The site on this bacterial nucleoside 2-deoxyribosyltransferase poses a problem of mixed chemistry. Much of it lies in loops, where prolines sit among lysines and exposed backbone groups, while neighbouring helices add leucines and a phenylalanine. A binder has to cover nonpolar surface without stranding the polar groups beside it.

Target sequence: MTSDSTATRPTALREVFVGGPFLQLVDPKTGLMSESDRLKFHRLIEHFEQRGATVYNAHRREAWGAEFLTAAEATKRDYLEISRSDLFIAFPGVPASAGTHVEIGWASALRKPMVLMLEKEQKHTFLVTGLENQANVEFIWFADPTEIYAHLDTAVDRVLARSGERTTIG

Starting design, a minibinder of 69 residues: HKMTPKQKKRSIELLQELIKLNSDLLLLNDDLHEARGKGSPQAKIRAIEAAIAKVQAQIAETEKQLAEN

Modelled complex:
């Protein structure tokens, strides 16, 4: 048992991975995500950064479409960033984002706390919705993306509380 | 050789079509799995299988156009 001279910090949430569709949101005319889609992800990133977390996000990392990484480098970085994160949060997407679905598979297999935002009134594969009983996941169903913020803190608290039975890190 | 702006736009459009088609295929495979598990009528199973084949053909055509771009 060592003394801790650091000021009080949020105890459970230091690193967050924010995922979601990317290429399907790019405007073919400009090669960039629309301003509204950029804002959607920016608000989510800010939500966690304002609470003291480091946020990993491919959209910001790759300049919203202006600076895509190679497939090999993106895969390496995404896997590493997910592996180190305390929370995985993502939009699986409609249409389904294949990259995001693979990342969900990684996060669930690594037993990460997950929050998944799903569009109401749209079909989602049972490979995502079926995780309800297989993984530490909370779903937020929305029609308008701004709706997620009414539920976000509660969903995050629930998945972190389930991980609160974690053993001391060895 | 770098792509022209017209080729880049077309490439993005084709890739976005593939994303949509692959999403459709994923959901049709879910439908097929469920129909078989429930013991649905063979006519329904065949209809889902026909829809899958149609999407697979559209994927193949879109991939061909992408390769030719």
């Amino acid at each position: 048992m060592t003394s801790d001279s650091t000021a009080t910090r949020p105890t459970a949430l230091r690193e967050v991975f924010v995922g979601g569709p990317f290429l399907q949101l790019v405007d073919p005319k400009t090669g960039l995500m629309s301003e509204s889609d950029r804002l959607k992800f920016h608000r989510l990133i800010e939500h966690f950064e304002q609470r003291g977390a480091t946020v990993y996000n491919a959209h910001r990392r790759e300049a919203w479409g202006a600076e895509f990484l190679t497939a090999a480098e993106a895969t390496k970085r995404d896997y590493l960033e997910i592996s180190r994160s305390d929370l995985f949060i993502a939009f699986p997407g409609v249409p389904a984002s294949a990259g995001t679905h693979v990342e969900i598979g990684w996060a669930s297999a690594l037993r990460k706390p997950m929050v998944l935002m799903l569009e109401k009134e749209q079909k989602h594969t049972f490979l995502v919705t079926g995780l309800e009983n297989q993984a530490n996941v909370e779903f937020i169903w929305f029609a308008d993306p701004t709706e997620i913020y009414a539920h976000l803190d509660t969903a995050v608290d629930r998945v972190l509380a389930r991980s609160g039975e974690r053993t001391t890190i060895g | 050789h770098k792509m022209t702006p017209k080729q880049k736009k077309r490439s993005i459009e084709l890739l976005q079509e593939l994303i949509k088609l692959n999403s459709d295929l994923l959901l049709l495979n879910d439908d097929l799995h469920e129909a078989r598990g429930k013991g649905s009528p063979q006519a329904k199973i065949r209809a889902i299988e026909a829809a899958i084949a149609k999407v697979q053909a559209q994927i193949a055509e879109t991939e061909k156009q992408l390769a030719e771009n």

Nothing here is measured, and all structures and effects on binding are model predictions. The starting design meets the target with its first helix. Binder positions 9 to 16 face the target stretch from Leu23 to Lys29, positions 19 and 23 reach the target loop at Pro95 and Ala96, and positions 26 to 33 lie along target Lys123 to Phe126.

Round 1 introduces E34M, and the design ranks higher. Binder Glu34 has no lasting contact with the target, whereas Met34 rests against target Phe126. A flexible, nonpolar side chain probably suits the aromatic ring better than a carboxylate does. The substitution is carried forward.

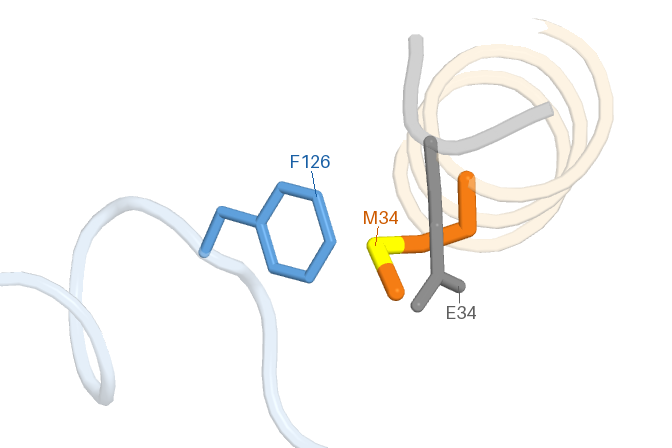
E34M beside target Phe126, with the old side chain in gray, the new one in orange and the target in blue. The close-ups each come from a single predicted structure, whose polar contacts are dashed; some don't hold up in repeat predictions, and the text doesn't count them.

Round 2 tries K9R/I19S, which ranks about level with the best design so far and is not kept. Binder Arg9 lies against target Pro28 and Lys29, as the lysine does. Binder Ile19 touches target Leu23, Gln24 and Pro95, and serine exchanges that packing for a hydrogen bond to Gln24, which may offset the loss.

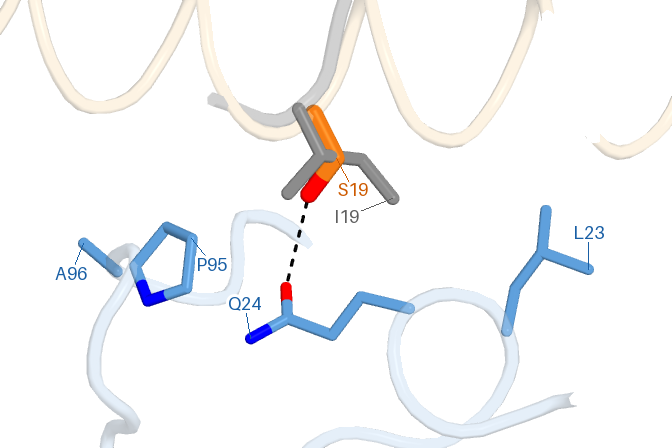
I19S with target Leu23, Gln24, Pro95 and Ala96.

In round 3, E13R/I19S/M34R ranks far lower. Binder position 13 loses its contact with target Pro28, and Ser19 now only grazes target Gln24, although Arg34 still reaches target Phe126. Binder Lys9 and Ile12 also part from target Lys29 and Val26, respectively. This end of the helix appears to loosen, but no single substitution can be blamed.

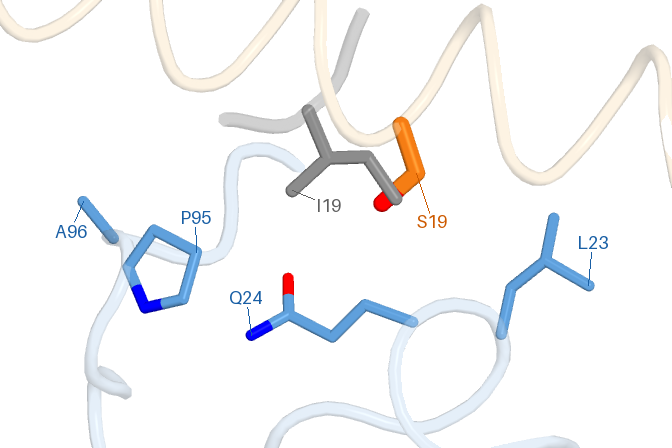
I19S, one of this round's three substitutions, near target Leu23, Gln24, Pro95 and Ala96.

With S23R/D30N/M34F, round 4 gives a design predicted to bind far more weakly. It cannot be placed reliably on the target, so its new contacts are unknown. In the best design so far, binder Ser23 fits against target Pro95 and Ala96 and hydrogen bonds to the Ala96 backbone. Binder Asp30 bonds to the backbone of target Phe126, the residue that Met34 also touches. Arginine may be too large for the serine's place, though either of the other substitutions could contribute.

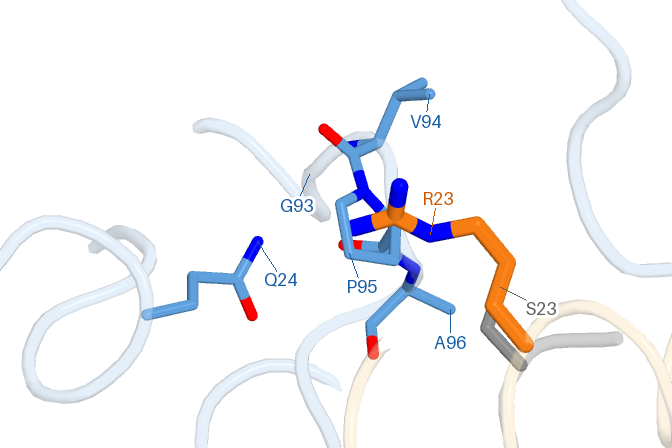
S23R, laid onto the earlier design's pose, with target Gln24 and Gly93 to Ala96.

Round 5 tests I19S alone, and the ranking is essentially unchanged. Binder Ser19 again forms a hydrogen bond to target Gln24 in place of the isoleucine's broader packing. The two ways of meeting this partly polar patch seem about equivalent, and Ile19 stays.

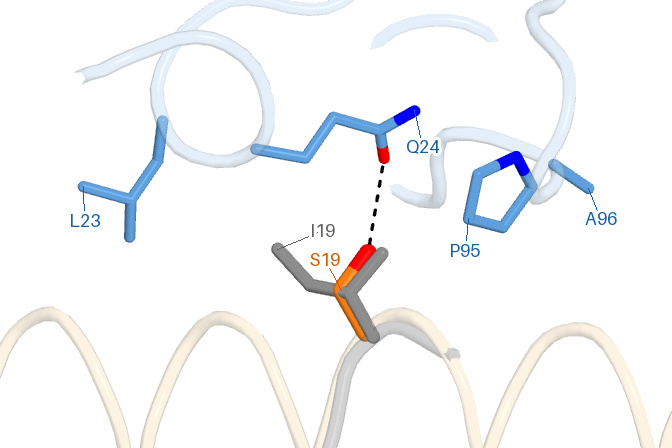
I19S as a single substitution, facing target Leu23, Gln24, Pro95 and Ala96.

L15F/K20T/D30E, in round 6, ranks far lower and yields no dependable binding geometry. Beforehand, binder Leu15 contacts target Leu23, binder Lys20 brushes target Pro95, and binder Asp30 holds the backbone of target Phe126. Glutamate keeps the charge but adds a methylene, which could misplace that hydrogen bond. The bulk of Phe15 is another possible cause.

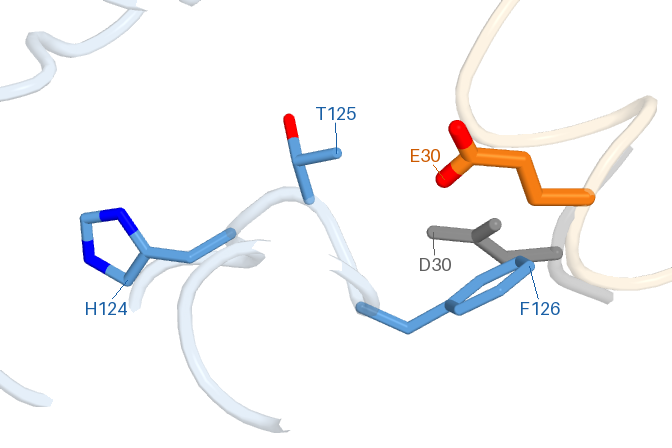
D30E next to target His124, Thr125 and Phe126.

Round 7 makes K9E/E13I, and the design is predicted to bind more tightly. The partners stay the same: binder position 9 meets target Pro28 and Lys29, and position 13 meets Pro28. Glutamate may complement the charge of Lys29, and isoleucine offers the proline ring a more nonpolar surface, but their effects are not separated. Both join Met34 in the best design so far.

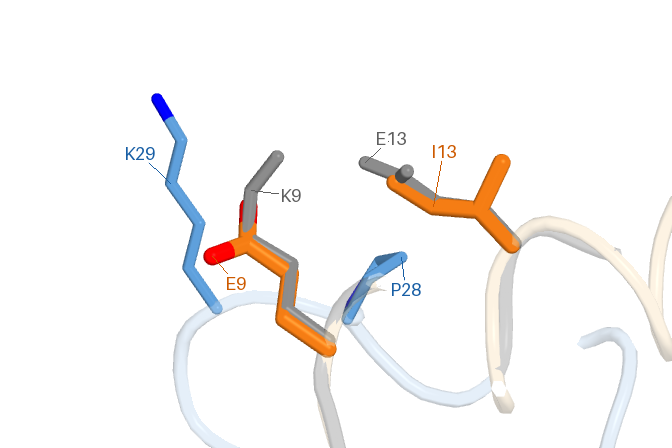
K9E/E13I with target Pro28 and Lys29.

The round 8 variant, L15F/Q16L/I19K, ranks far lower, and its position on the target is uncertain. The original binder Gln16 hydrogen bonds to the backbone of target Leu23 and Val26 and lies against target Gln24. A leucine side chain cannot form those bonds. The variant also enlarges binder position 15 and adds a charge at position 19, both neighbours of target Leu23, so several causes are plausible.

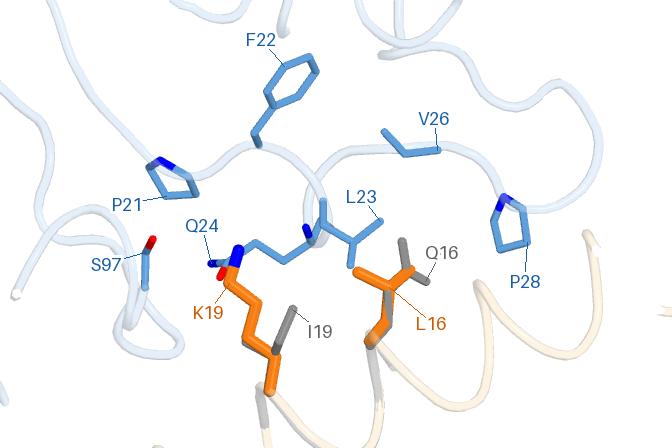
Q16L/I19K, overlaid on the earlier design's pose, among target residues including Leu23, Gln24, Val26 and Pro28.

In round 9, E9R/L27E is predicted to bind far more weakly, and no trustworthy complex emerges. Binder Leu27 normally spans target Lys123, His124 and Thr125. Glutamate might seem a match for the lysine, but shielding a carboxylate from water is costly. Binder Arg9 also reverses the charge near target Lys29, although arginine is tolerated there in round 2, which casts more suspicion on L27E.

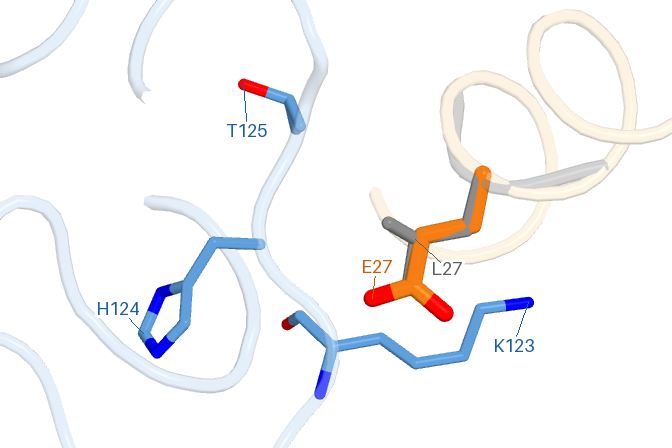
L27E, superimposed on the earlier design's pose, with target Lys123, His124 and Thr125.

Round 10 brings the single substitution Q16I, which ranks far lower. Binder Ile16 still touches target Gln24 and also reaches Pro28, but the hydrogen bonds to the backbone of target Leu23 and Val26 are gone. Nonpolar contact apparently cannot replace them.

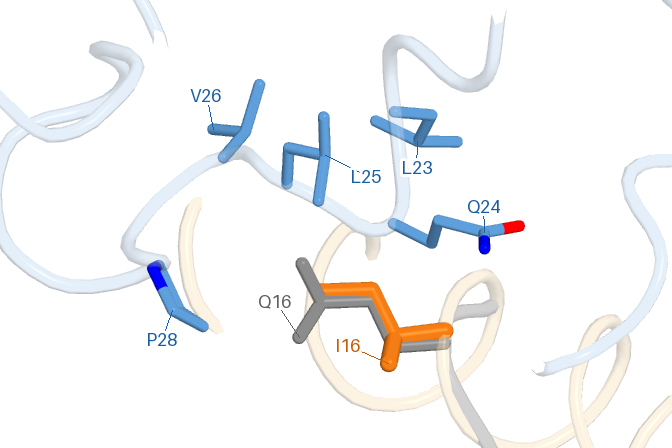
Q16I beside target Leu23 to Val26 and Pro28.

I13S/L27E follows in round 11 and ranks far lower, with no well-defined placement. Serine removes most of the nonpolar surface that binder Ile13 presents to target Pro28, and glutamate again replaces the leucine lying across target Lys123 to Thr125. Two large losses now share L27E, which suggests that the position resists a negative charge, though neither round isolates it.

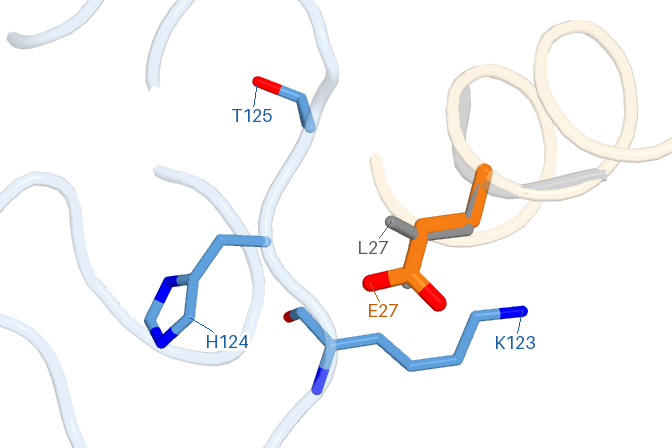
L27E from this variant, set on the earlier design's pose, near target Lys123 to Thr125.

Round 12 tests S23A, and the design ranks lower. Binder Ala23 keeps the contacts with target Pro95 and Ala96 but lacks the hydroxyl that bonds to the Ala96 backbone. Binder Leu27 also loses touch with target His124. Small size alone therefore seems insufficient, and the serine's hydrogen bond may help to seat the helix.

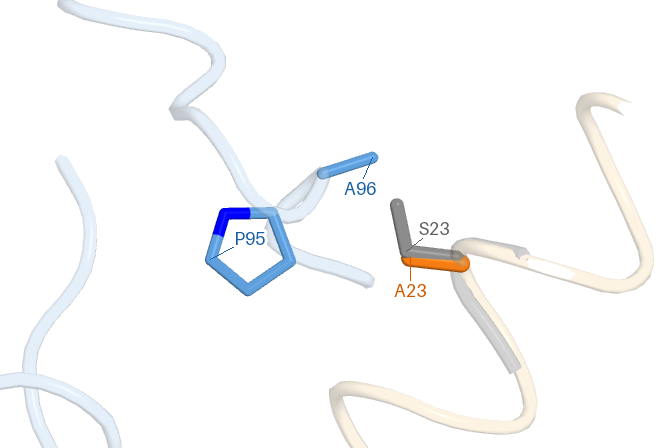
S23A against target Pro95 and Ala96.

With Q16M in round 13, the design is predicted to bind far more weakly, and its binding mode is unresolved. Methionine is unbranched and close to glutamine in length, but it has no amide to offer the backbone of target Leu23 and Val26. Together with the leucine and isoleucine variants, this points to hydrogen bonding as the requirement at binder position 16.

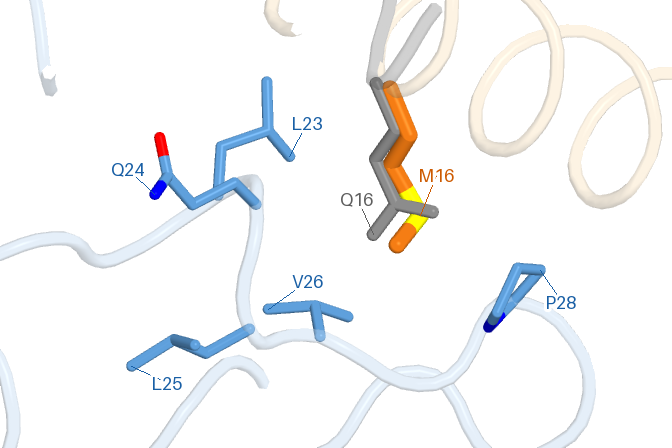
Q16M with target Leu23, Gln24, Leu25, Val26 and Pro28.

Round 14 makes Q42E, which leaves the ranking about where it is. Position 42 sits on the binder's second helix, and neither side chain makes persistent contact with the target, consistent with the lack of effect. The substitution is not retained.

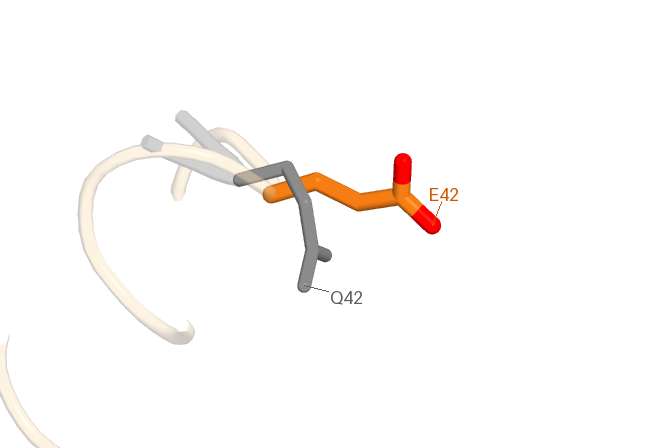
Q42E, with no target residue near enough to be drawn.

In round 15, L15Q/N29E/H33Y ranks higher. Binder Gln15 contacts target Leu23 as the leucine does, binder position 29 has no stable target partner before or after, and Tyr33 only skims target Phe126, which His33 rests against. These contacts do not explain the gain, and no one substitution can be credited. All three are carried forward.

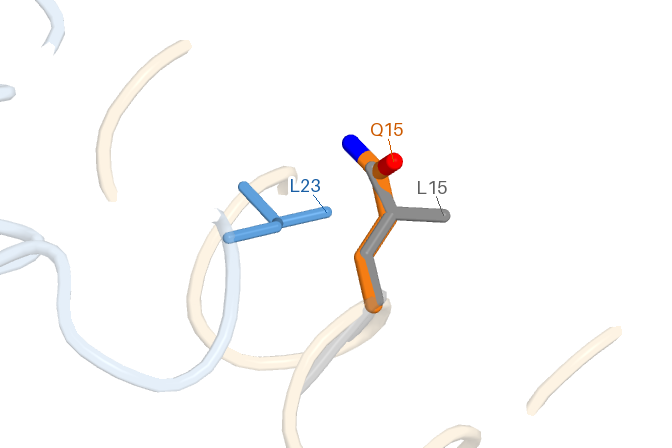
L15Q beside target Leu23.

E9F, in round 16, ranks far lower, and the variant cannot be positioned with any certainty. Binder Glu9 lies against target Pro28 and Lys29, as lysine and arginine do in earlier designs. Since either charge can be accommodated, the loss may owe more to a rigid, nonpolar ring replacing a flexible, polar side chain.

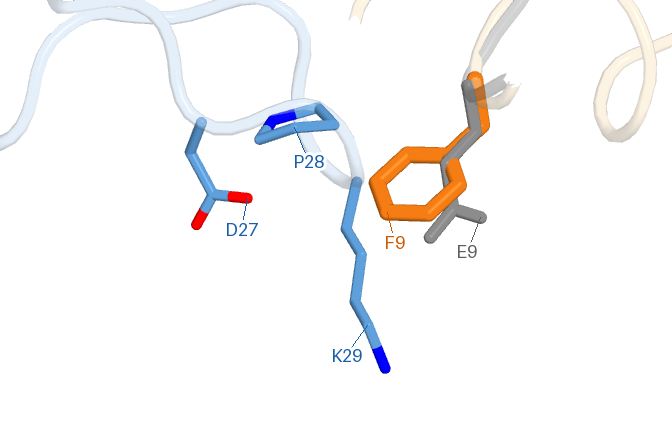
E9F, laid onto the earlier design's pose, with target Asp27, Pro28 and Lys29.

Round 17 combines L27I/D30F, and the design is predicted to bind far more weakly. Binder Ile27 keeps target Lys123 but loses His124 and Thr125. Binder Phe30 touches target Phe126 without the aspartate's hydrogen bond to its backbone, and binder Met34 no longer reaches that residue. The altered branching and the missing bond could both contribute, and pairing two aromatic rings does not appear to compensate.

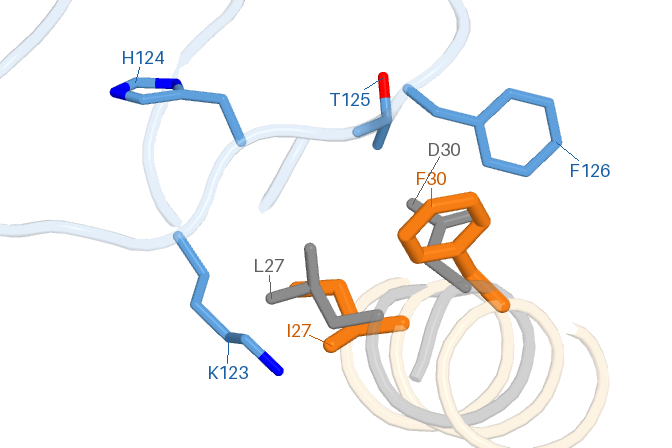
L27I/D30F along target Lys123 to Phe126.

In round 18, E9F/D30M/D31Y ranks far lower and gives no reliable model of the complex. The substitutions remove the side chain of binder Asp30, which bonds to the backbone of target Phe126, and that of binder Asp31, which forms a salt bridge with target Lys123. Because E9F causes a large loss by itself, the cost of the other two remains unknown.

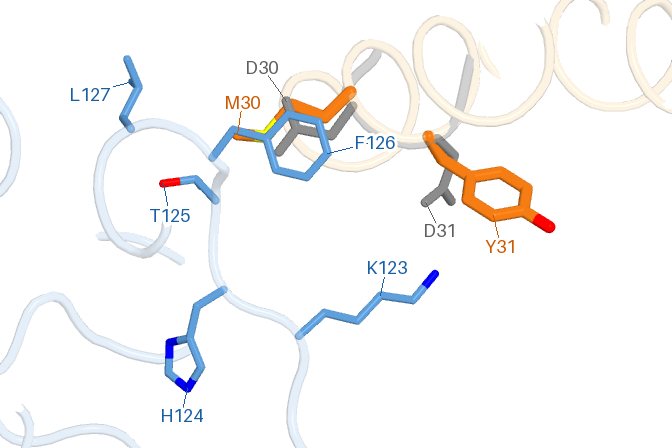
D30M/D31Y, overlaid on the earlier design's pose, with target Lys123 to Leu127.

The best design overall is that of round 15, which carries K9E/E13I/L15Q/N29E/H33Y/E34M. It ranks far higher than the starting design, and its interface is predicted with confidence.

Final sequence: HKMTPKQKERSIILQQELIKLNSDLLLLEDDLYMARGKGSPQAKIRAIEAAIAKVQAQIAETEKQLAEN

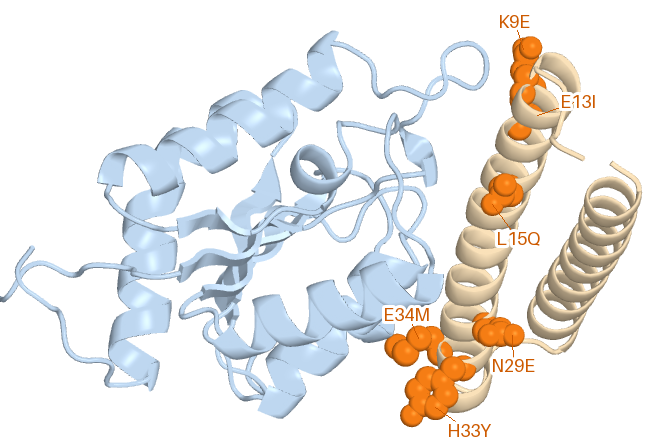
The whole final complex, with the target in pale blue, the binder in pale orange and the side chains that differ from the start as orange spheres.

Against this target, the predictions favor a helix that combines hydrogen bonds to the target's backbone with nonpolar packing between them. The clearest needs are a glutamine amide at binder position 16, for target Leu23 and Val26, and a small hydroxyl side chain at position 23, for target Ala96. Binder Leu27, across target Lys123 to Thr125, and Asp30, at the backbone of target Phe126, also appear worth keeping, although they are only ever changed in combination. Binder Asp31 supplies a salt bridge to target Lys123, of untested individual value.

At the ends of the interface, the predictions favor binder Met34 against target Phe126, and the binder pair Glu9 and Ile13 at target Pro28 and Lys29. Binder position 19 accepts isoleucine or serine, and position 15 leucine or glutamine. The changes to avoid are a nonpolar side chain at binder position 16, phenylalanine at 9 and loss of the hydroxyl at 23, and, with less certainty, glutamate at 27 or replacement of the aspartate at 30.